The starting design is a nanobody (VHH) that lays its CDR2 and CDR3 loops against the strands of its target, a heavy-metal-binding protein from Flavobacterium croceum. Every structure and every verdict on binding here comes from computation, not experiment.

Target sequence: MSFKKLFSICILASLISCLGYSPTPYFTRLAEEQKCDNPPTQVDLYFEGEPTNFSYTKIGIIEVKGGYTDKDDVVINSMKQEAIKRCCNAIIGIKKMYSTEQMGILFDSKNQEKYQAVVYYGIAVQKK

Starting nanobody: DVQLVESGGGLVQPGGSLRLSCAASGRISSNTHFGWFRQAPGKAREFVVAIVGVFVVNDAVSLEGRFTISRDNAKNTVYLQINSLRPEDTAVYYCASLERKDGEVSLKEESFDYWGQGTLVTVSS

Folding the sequences together gives this model.
């Protein structure tokens, strides 16, 4: 593989990341589904122990596990996008955890390595 | 498959407490969520409480905080502590489990894949 081809592959991979790569969230619904005519453009984040000085309706629980190299900001962005999809303008009670996960080693499907995945939990809400 | 076995039910006086146990076996993973349901005589089975990841979900208005779920992962056992028992808490209590799925799940009865046989709690007057 020539140096120019390797450089082009790296640029293309960067463009794919800029187009919204996101680890897959899991959603546990707590309220009846509603039409979302005006999805929010921002999602306020409140971590565990932070005061929430507003009334809200709990819509569901979001859990996002990061992949092998995913850092906090990538995982948190996935939480925000899931909240927006659910017509939620805030996530409360956000808690960071770690989970030991396995991944296949490239070109060796019989071996797996363990890694610590960043995991975020939060409650997606609609501010009243 | 998952097997769930409840225990700890019985006859109790009003104001008393009970601790129900749910022993889980089979294919249990970090993707397995647990909940408790109950069915009073002549009524539909209703949701009581679940543990979803690190969050406890309950119907706090109807239960007034008297029901507490906990989980011992080392023993694959889920507990339901019931305090300040009232005659209207008389029911068969069921442990249930569901597997986390892509997209969304709900905590409605139809979302739970496996069920225990139930344990009867009777609160006398």
């Amino acid at each position: 593989m020539s140096f120019k081809k390797l450089f082009s592959i790296c640029i293309l991979a960067s463009l794919i990341s800029c187009l919204g790569y996101s680890p897959t969230p899991y959603f546990t619904r707590l309220a009846e589904e509603q039409k979302c005519d005006n999805p929010p453009t921002q999602v306020d984040l409140y971590f565990e122990g932070e005061p929430t000085n507003f009334s809200y309706t709990k819509i569901g629980i979001i859990e996002v596990k990061g992949g092998y190299t995913d850092k906090d900001d990538v995982v948190i962005n996935s939480m925000k996008q899931e909240a927006i999809k659910r017509c939620c303008n805030a996530i409360i009670g956000i808690k960071k955890m770690y989970s030991t996960e396995q991944m296949g080693i490239l070109f060796d499907s019989k071996n797996q390595e363990k890694y610590q995945a960043v995991v975020y939990y939060g409650i997606a809400v609609q501010k009243k | 498959d998952v097997q769930l076995v409840e225990s700890g039910g019985g006859l109790v006086q009003p104001g008393g407490s009970l601790r129900l146990s749910c022993a889980a076996s089979g294919r249990i993973s970090s993707n397995t969520h647990f909940g408790w349901f109950r069915q009073a005589p002549g009524k539909a089975r209703e949701f009581v409480v679940a543990i979803v990841g690190v969050f406890v979900v309950n119907d706090a208005v109807s239960l007034e905080g008297r029901f507490t779920i906990s989980r011992d992962n080392a023993k694959n056992t889920v507990y339901l502590q019931i305090n300040s028992l009232r005659p209207e808490d008389t029911a068969v209590y069921y442990c249930a489990s569901l597997e986390r799925k892509d997209g969304e799940v709900s905590l409605k009865e139809e979302s739970f894949d496996y069920w225990g046989q139930g344990t009867l709690v009777t609160v006398s007057s």

Residues are numbered sequentially along each chain, not by an antibody scheme. CDR2 supplies a hydrophobic patch: its Val52, Val54, Phe55 and Val57 cover a target surface that includes Leu30, Ile61, Met97, Tyr121 and Ile123. In CDR3, Val105 forms backbone hydrogen bonds with target Phe27 and Arg29, and Leu107 rests on target Thr28. Salt bridges join binder Arg100 to target Glu63, and binder Glu104 to target Arg29 and Arg86.

Each variant is built on the working design, the best sequence so far, and compared with it. Mutations are carried forward only when they improve predicted binding.

Leu107Asn, in CDR3, is predicted to impair binding severely. Leucine lies against target Thr28, whereas the asparagine variant cannot be placed on the target with confidence. The two side chains are similar in size, so a reasonable inference is that a polar amide is a poor substitute for this nonpolar contact.

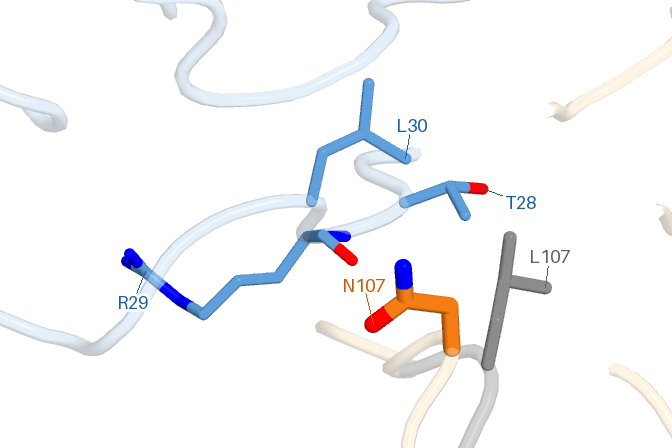
Leu107Asn is shown with the old side chain in gray, the new one in orange, and target Thr28, Arg29 and Leu30 in blue. In every panel, a dashed line is a polar contact in that particular model; a bond that most other predictions lack is treated as absent in the text.

Asp102Gln, also in CDR3, leaves predicted binding about the same. Aspartate only grazes target Thr24 and Tyr26, and the longer, neutral glutamine settles against Thr24. Nearby, binder Glu104 loses its packing with target Arg86 but also moves clear of the like-charged target Glu33. These small changes bring no net benefit, so Asp102 stays.

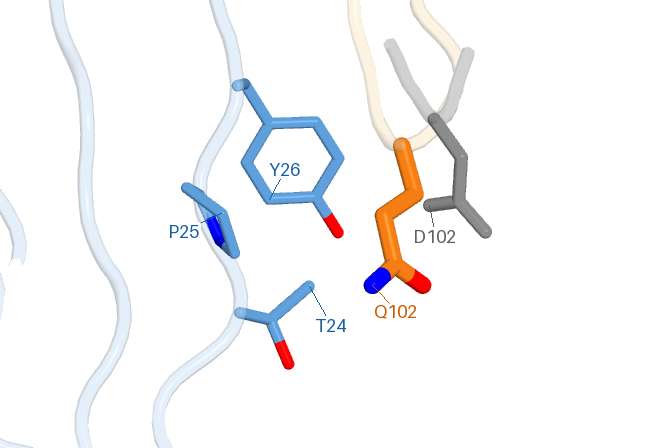
Asp102Gln appears beside target Thr24, Pro25 and Tyr26.

Together, Val54Met in CDR2 and Val105Ile in CDR3 are predicted to impair binding. Methionine keeps valine's contacts with target Met97 and Tyr121 and adds a hydrogen bond from its backbone to Tyr121. Isoleucine preserves the backbone pairing with target Phe27 and Arg29, and binder Val57 gains contact with target Ile61. The contacts do not explain the setback, and neither mutation can be blamed individually.

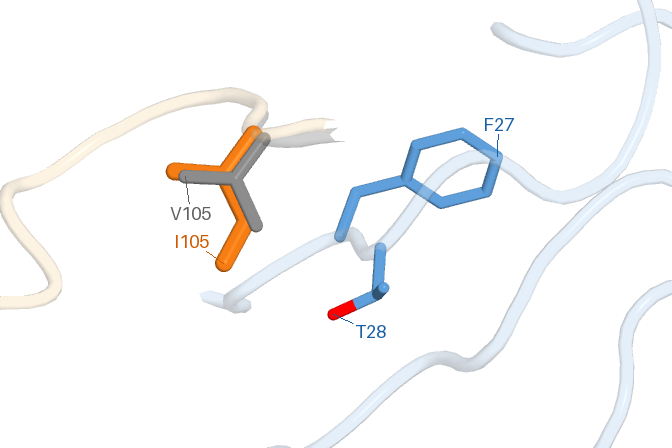
Val105Ile is drawn with target Phe27 and Thr28.

With Val54Tyr, predicted binding is essentially unchanged. The larger ring keeps target Tyr121, trades Met97 for Glu48 and Lys95, and the new residue hydrogen-bonds to the backbone of target Gly93. This part of CDR2 apparently has room for an aromatic side chain, but reaching more of the target need not make a better interface.

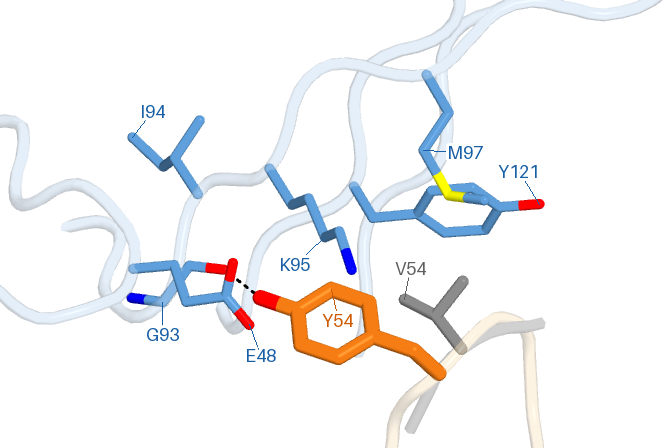
Val54Tyr is shown among target Glu48, Gly93, Lys95, Met97 and Tyr121.

Ser30Glu, in CDR1, makes no appreciable difference to predicted binding. Serine scarcely reaches target Lys65, while glutamate forms a salt bridge with it. The new carboxylate also lies near target Glu101, so attraction and repulsion may cancel. A new charge has to be judged against its whole neighborhood.

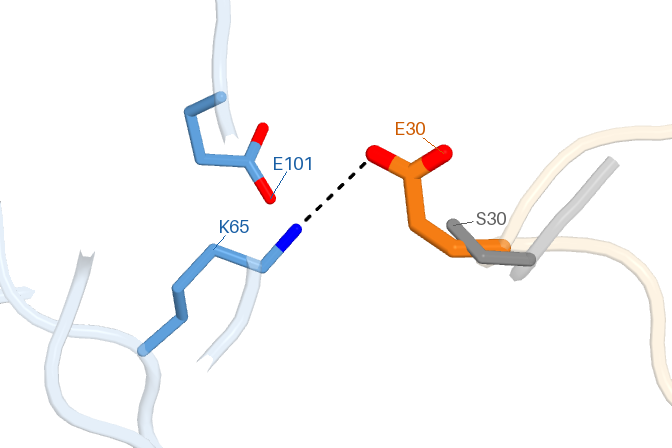
Ser30Glu appears with target Lys65 and Glu101.

Leu107Tyr is predicted to impair binding greatly. The leucine contact with target Thr28 gives way to a complex with no reliable arrangement. Tyrosine offers plenty of nonpolar surface but is bulkier and flatter. Read alongside the asparagine result, this suggests that the site suits both the shape and the aliphatic character of leucine.

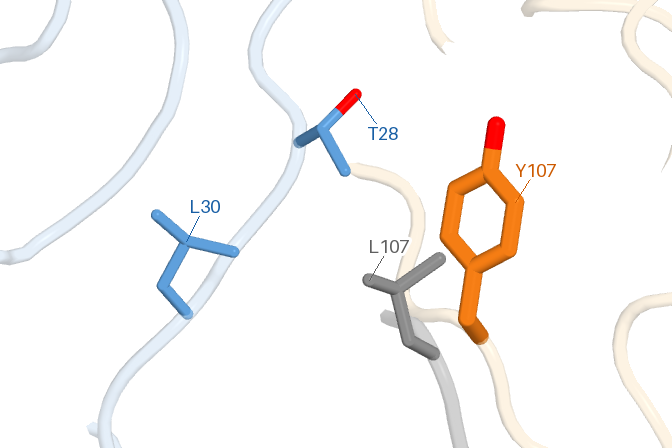
Leu107Tyr is drawn beside target Thr28 and Leu30.

In CDR2, Gly53Arg is predicted to impair binding. Glycine makes only glancing contact with target Tyr121, and with arginine the nanobody's placement becomes uncertain. The loop may lack room for a long charged side chain here, or it may rely on the backbone angles that glycine allows.

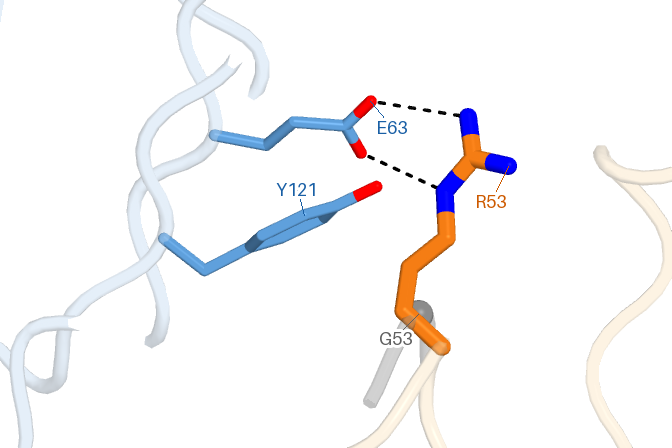
Gly53Arg is shown near target Glu63 and Tyr121.

In CDR3, Gly103Arg is predicted to improve binding. Glycine only brushes target Tyr26, Phe27 and Arg86. Arginine lies against target Thr24 and Pro25, hydrogen-bonds to the Pro25 backbone, and pairs its own backbone with that of Phe27. Extending the pairing along this target strand plausibly outweighs the nearby positive charge of target Lys85 and the packing that binder Glu104 loses with target Arg29 and Arg86. Arg103 joins the working design.

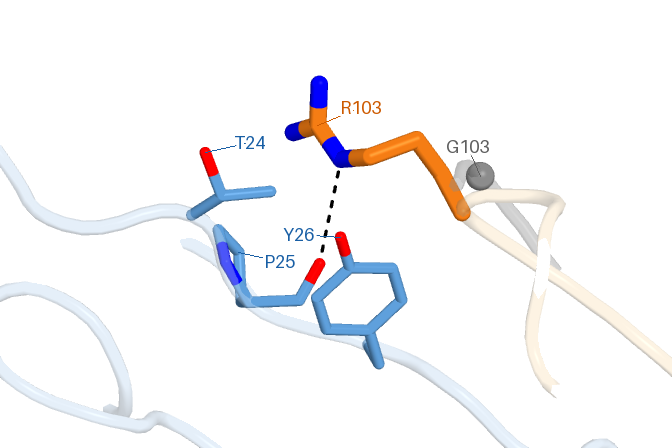
Gly103Arg appears alongside target Thr24, Pro25 and Tyr26.

The CDR3 pair Arg100Leu and Glu104Phe is predicted to impair binding sharply. In the working design, Arg100 forms a salt bridge with target Glu63 and a hydrogen bond with Thr28, while Glu104 bridges target Arg29 and Arg86. Hydrophobic replacements can make none of these side-chain interactions, and no dependable binding geometry emerges. Lost charge pairing is a likely cause, though the share of each mutation is unknown.

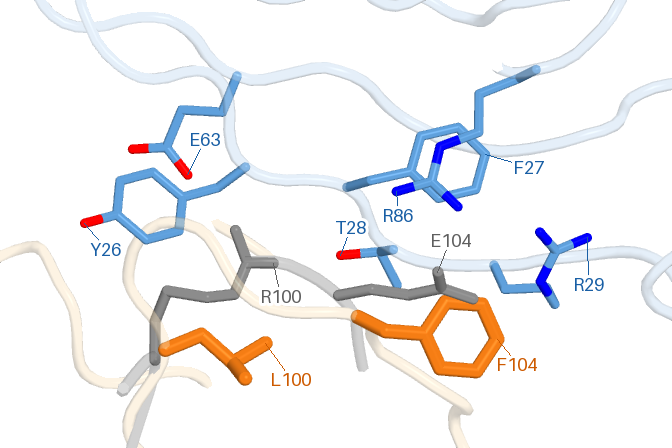
Arg100Leu and Glu104Phe are laid onto the earlier design's pose, with target Tyr26, Phe27, Thr28, Arg29, Glu63 and Arg86.

Combining Asn31Arg in CDR1 with Arg100Asp in CDR3 leaves predicted binding about level. Asp100 still touches target Tyr26 but gives up the bonds to Thr28 and Glu63, and binder Arg103 loses its hydrogen bond to target Pro25. Meanwhile Arg31, replacing an asparagine that hardly met target Lys65, contacts Tyr26 and takes over the Glu63 salt bridge. One loop may be compensating for the other. Neither mutation is kept from this variant.

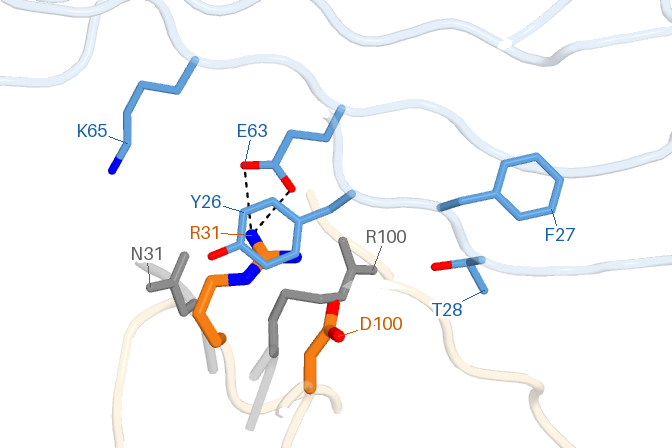
Asn31Arg and Arg100Asp are shown with target Tyr26, Phe27, Thr28, Glu63 and Lys65.

Glu104Asp is predicted to impair binding by a wide margin. Both salt bridges, to target Arg29 and Arg86, survive. However, the shorter side chain leans on Arg29 in place of target Phe27, and binder Arg103 loses its hydrogen bond to target Pro25. That bond also disappeared in the previous variant without net cost, so glutamate's reach and its Phe27 contact look more important. Conserving a charge does not necessarily conserve a fit.

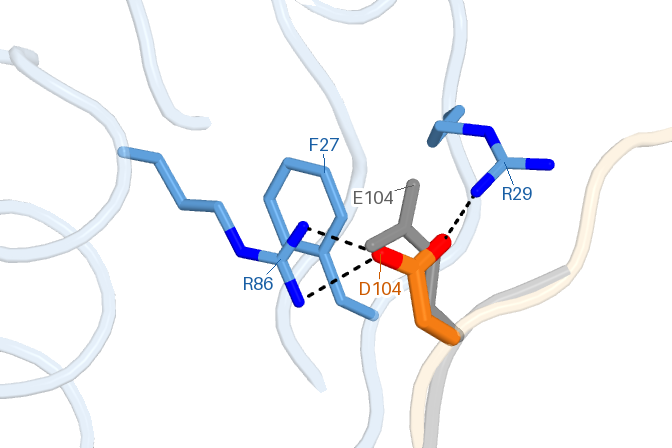
Glu104Asp is drawn with target Phe27, Arg29 and Arg86.

Lys108Arg, in CDR3, has little effect on predicted binding. Neither side chain makes lasting contact with the target, and the charge is the same. Binder Phe55 picks up a contact with target Gly93, without evident benefit.

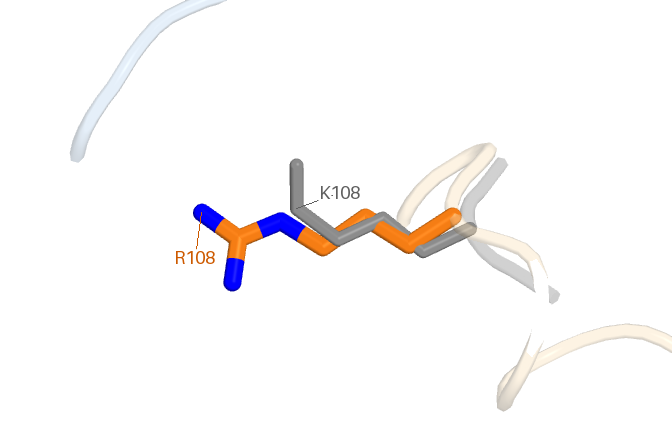
Lys108Arg is shown with no target residue close enough to draw.

Asn31Arg in CDR1, paired with Val54Pro in CDR2, is predicted to improve binding. Where asparagine only skimmed target Lys65, arginine rests on target Tyr26, although it brings a positive charge close to that lysine. Proline covers the target residues that valine touches in the working design: Lys95, Met97 and Tyr121. Elsewhere, binder Arg100 gains a hydrogen bond to the backbone of target Phe27, and binder Val52 leaves target Thr28. The gain could come from the new CDR1 contact, from proline stiffening CDR2, or from both. The two mutations are carried forward together.

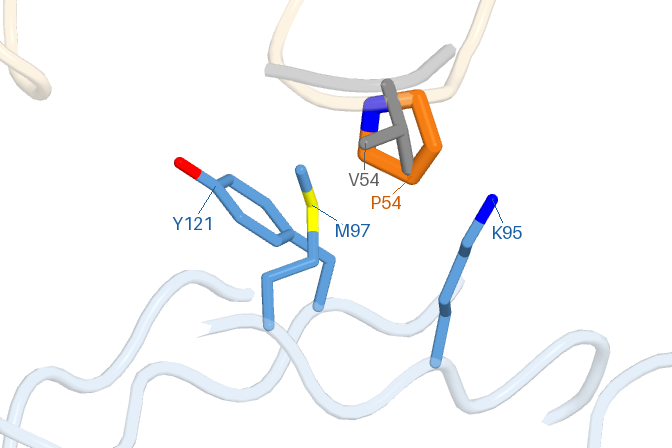
Val54Pro appears beside target Lys95, Met97 and Tyr121.

A variant carrying Phe55Tyr in CDR2 and Leu107Ser in CDR3 is predicted to impair binding. Tyrosine retains phenylalanine's packing and adds hydrogen bonds to the target backbone at Gly93, Tyr121 and Gly122. Serine bonds to the backbone of target Arg29 but loses leucine's contact with Thr28. New hydrogen bonds must repay the cost of taking polar groups out of water, and these may not. The earlier results at position 107 cast suspicion on serine, but this pair cannot separate the two effects.

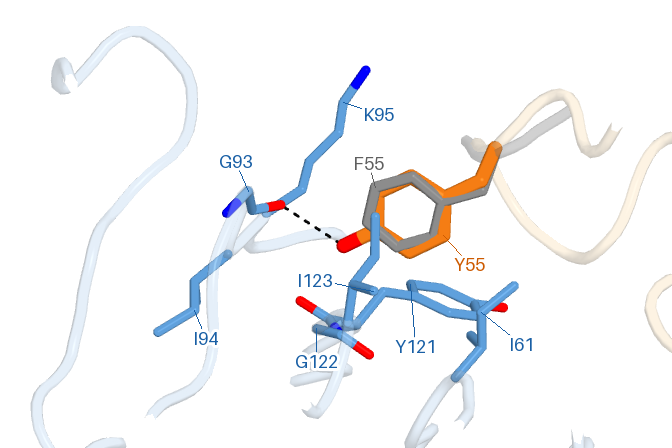
Phe55Tyr is shown among target Ile61, Gly93, Tyr121, Gly122 and Ile123.

Pro54Met with Glu104Asp is predicted to impair binding heavily. Methionine holds only target Lys95, giving up proline's contacts with Met97 and Tyr121. Aspartate again keeps the salt bridges to target Arg29 and Arg86 while losing Phe27. Because Glu104Asp alone was very damaging, it could account for much of this result.

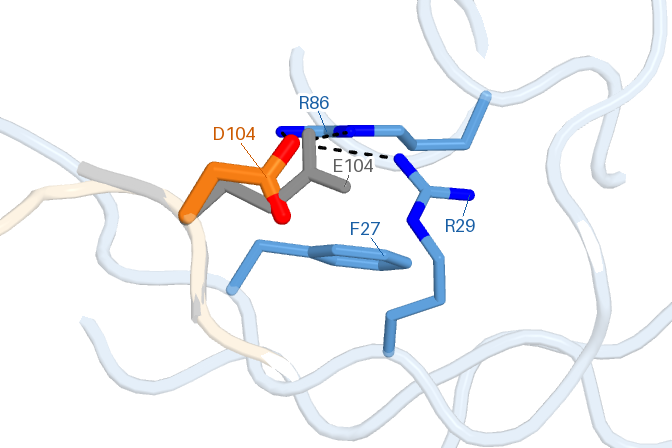
Glu104Asp appears next to target Phe27, Arg29 and Arg86.

Predicted binding holds steady with Lys101Arg in CDR3. Either side chain makes only marginal contact with target Tyr26. Binder Arg103 loses its hydrogen bond to target Pro25 and a salt bridge it has been making with target Glu82, but it also escapes the like charge of target Lys85. These shifts may offset one another, and the binder keeps Lys101.

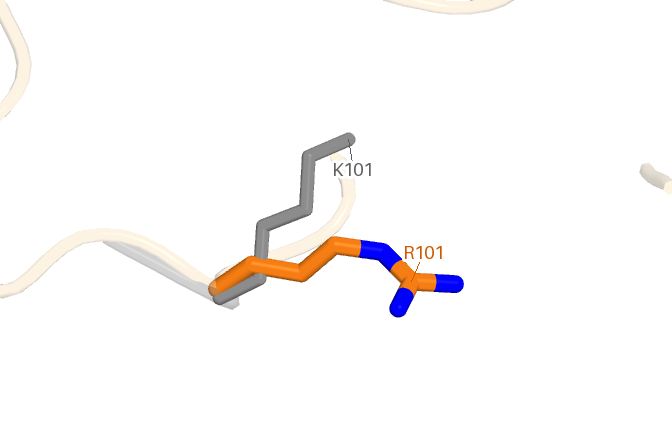
Lys101Arg is drawn without target residues, as none lies near enough.

Phe55Trp, in CDR2, is predicted to impair binding. Tryptophan keeps target Ile61 and Ile123 and reaches Gly93, but loses phenylalanine's contacts with Tyr121 and Gly122. The hydrogen bond from binder Arg100 to target Phe27 also goes. The larger double ring probably cannot seat itself on this patch as a phenyl ring does.

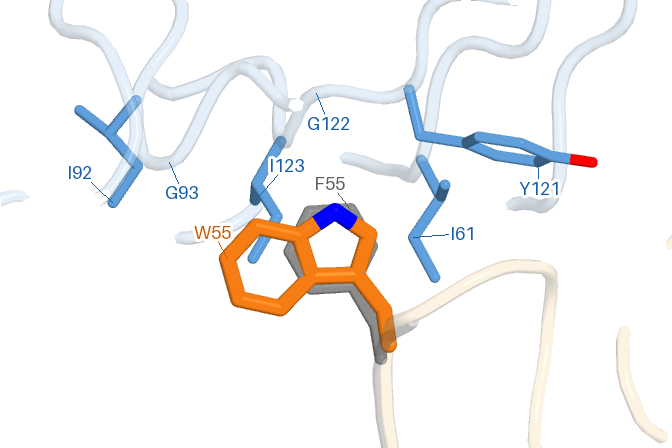
Phe55Trp is shown with target Ile61, Ile92, Gly93, Tyr121, Gly122 and Ile123.

His33Lys, in CDR1, is predicted to improve binding. Histidine's hydrogen bond to target Glu63 becomes a salt bridge, and a fully charged, flexible lysine plausibly suits that carboxylate better than a mostly neutral ring. Binder Arg31 gains packing with target Lys65, and binder Phe55 with target Gly93, while binder Arg100 lets go of target Tyr26, Phe27 and Thr28. Lys33 enters the working design.

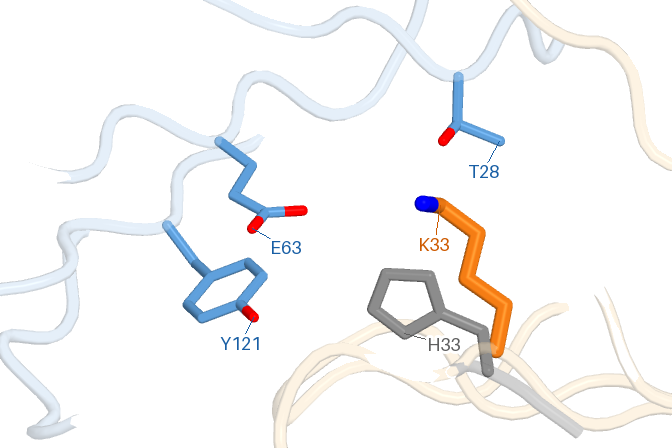
His33Lys appears with target Thr28, Glu63 and Tyr121.

The best design overall carries Asn31Arg, His33Lys, Val54Pro and Gly103Arg. It is predicted to bind far better than the starting nanobody, and its interface is modelled with confidence.

Final sequence: DVQLVESGGGLVQPGGSLRLSCAASGRISSRTKFGWFRQAPGKAREFVVAIVGPFVVNDAVSLEGRFTISRDNAKNTVYLQINSLRPEDTAVYYCASLERKDREVSLKEESFDYWGQGTLVTVSS

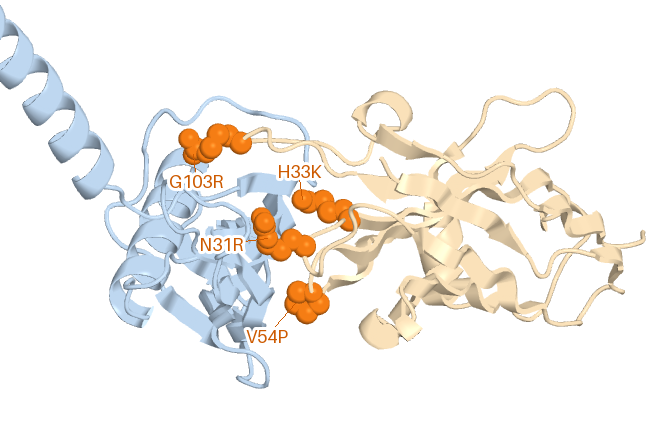
The whole final complex is shown with the target in pale blue, the binder in pale orange, and the side chains that differ from the start as orange spheres.

For this target, the predictions favor a CDR3 that pairs its backbone with the strand from target Phe27 to Arg29, through binder positions 103 and 105. Arginine at 103 extends that contact to target Thr24, Pro25 and Glu82, while valine serves at 105. Binder position 104 calls for glutamate, long enough to touch target Phe27 while bridging Arg29 and Arg86, and position 107 calls for leucine against target Thr28.

In CDR2, the predictions favor a compact hydrophobic surface: phenylalanine at 55 over target Ile61, Tyr121 and Ile123, valines at 52 and 57, and glycine at 53. Position 54 is more permissive, and the evidence for proline there is shared with Arg31. In CDR1, they favor positive charge facing target Glu63, which both Lys33 and Arg31 bridge in the final model.

The changes to avoid are shortening Glu104, stripping the charges from positions 100 and 104 together, making Leu107 polar or aromatic, putting arginine at 53, and enlarging Phe55 to tryptophan. The substitutions tried at the binder's peripheral positions 30, 101, 102 and 108 offer little predicted gain.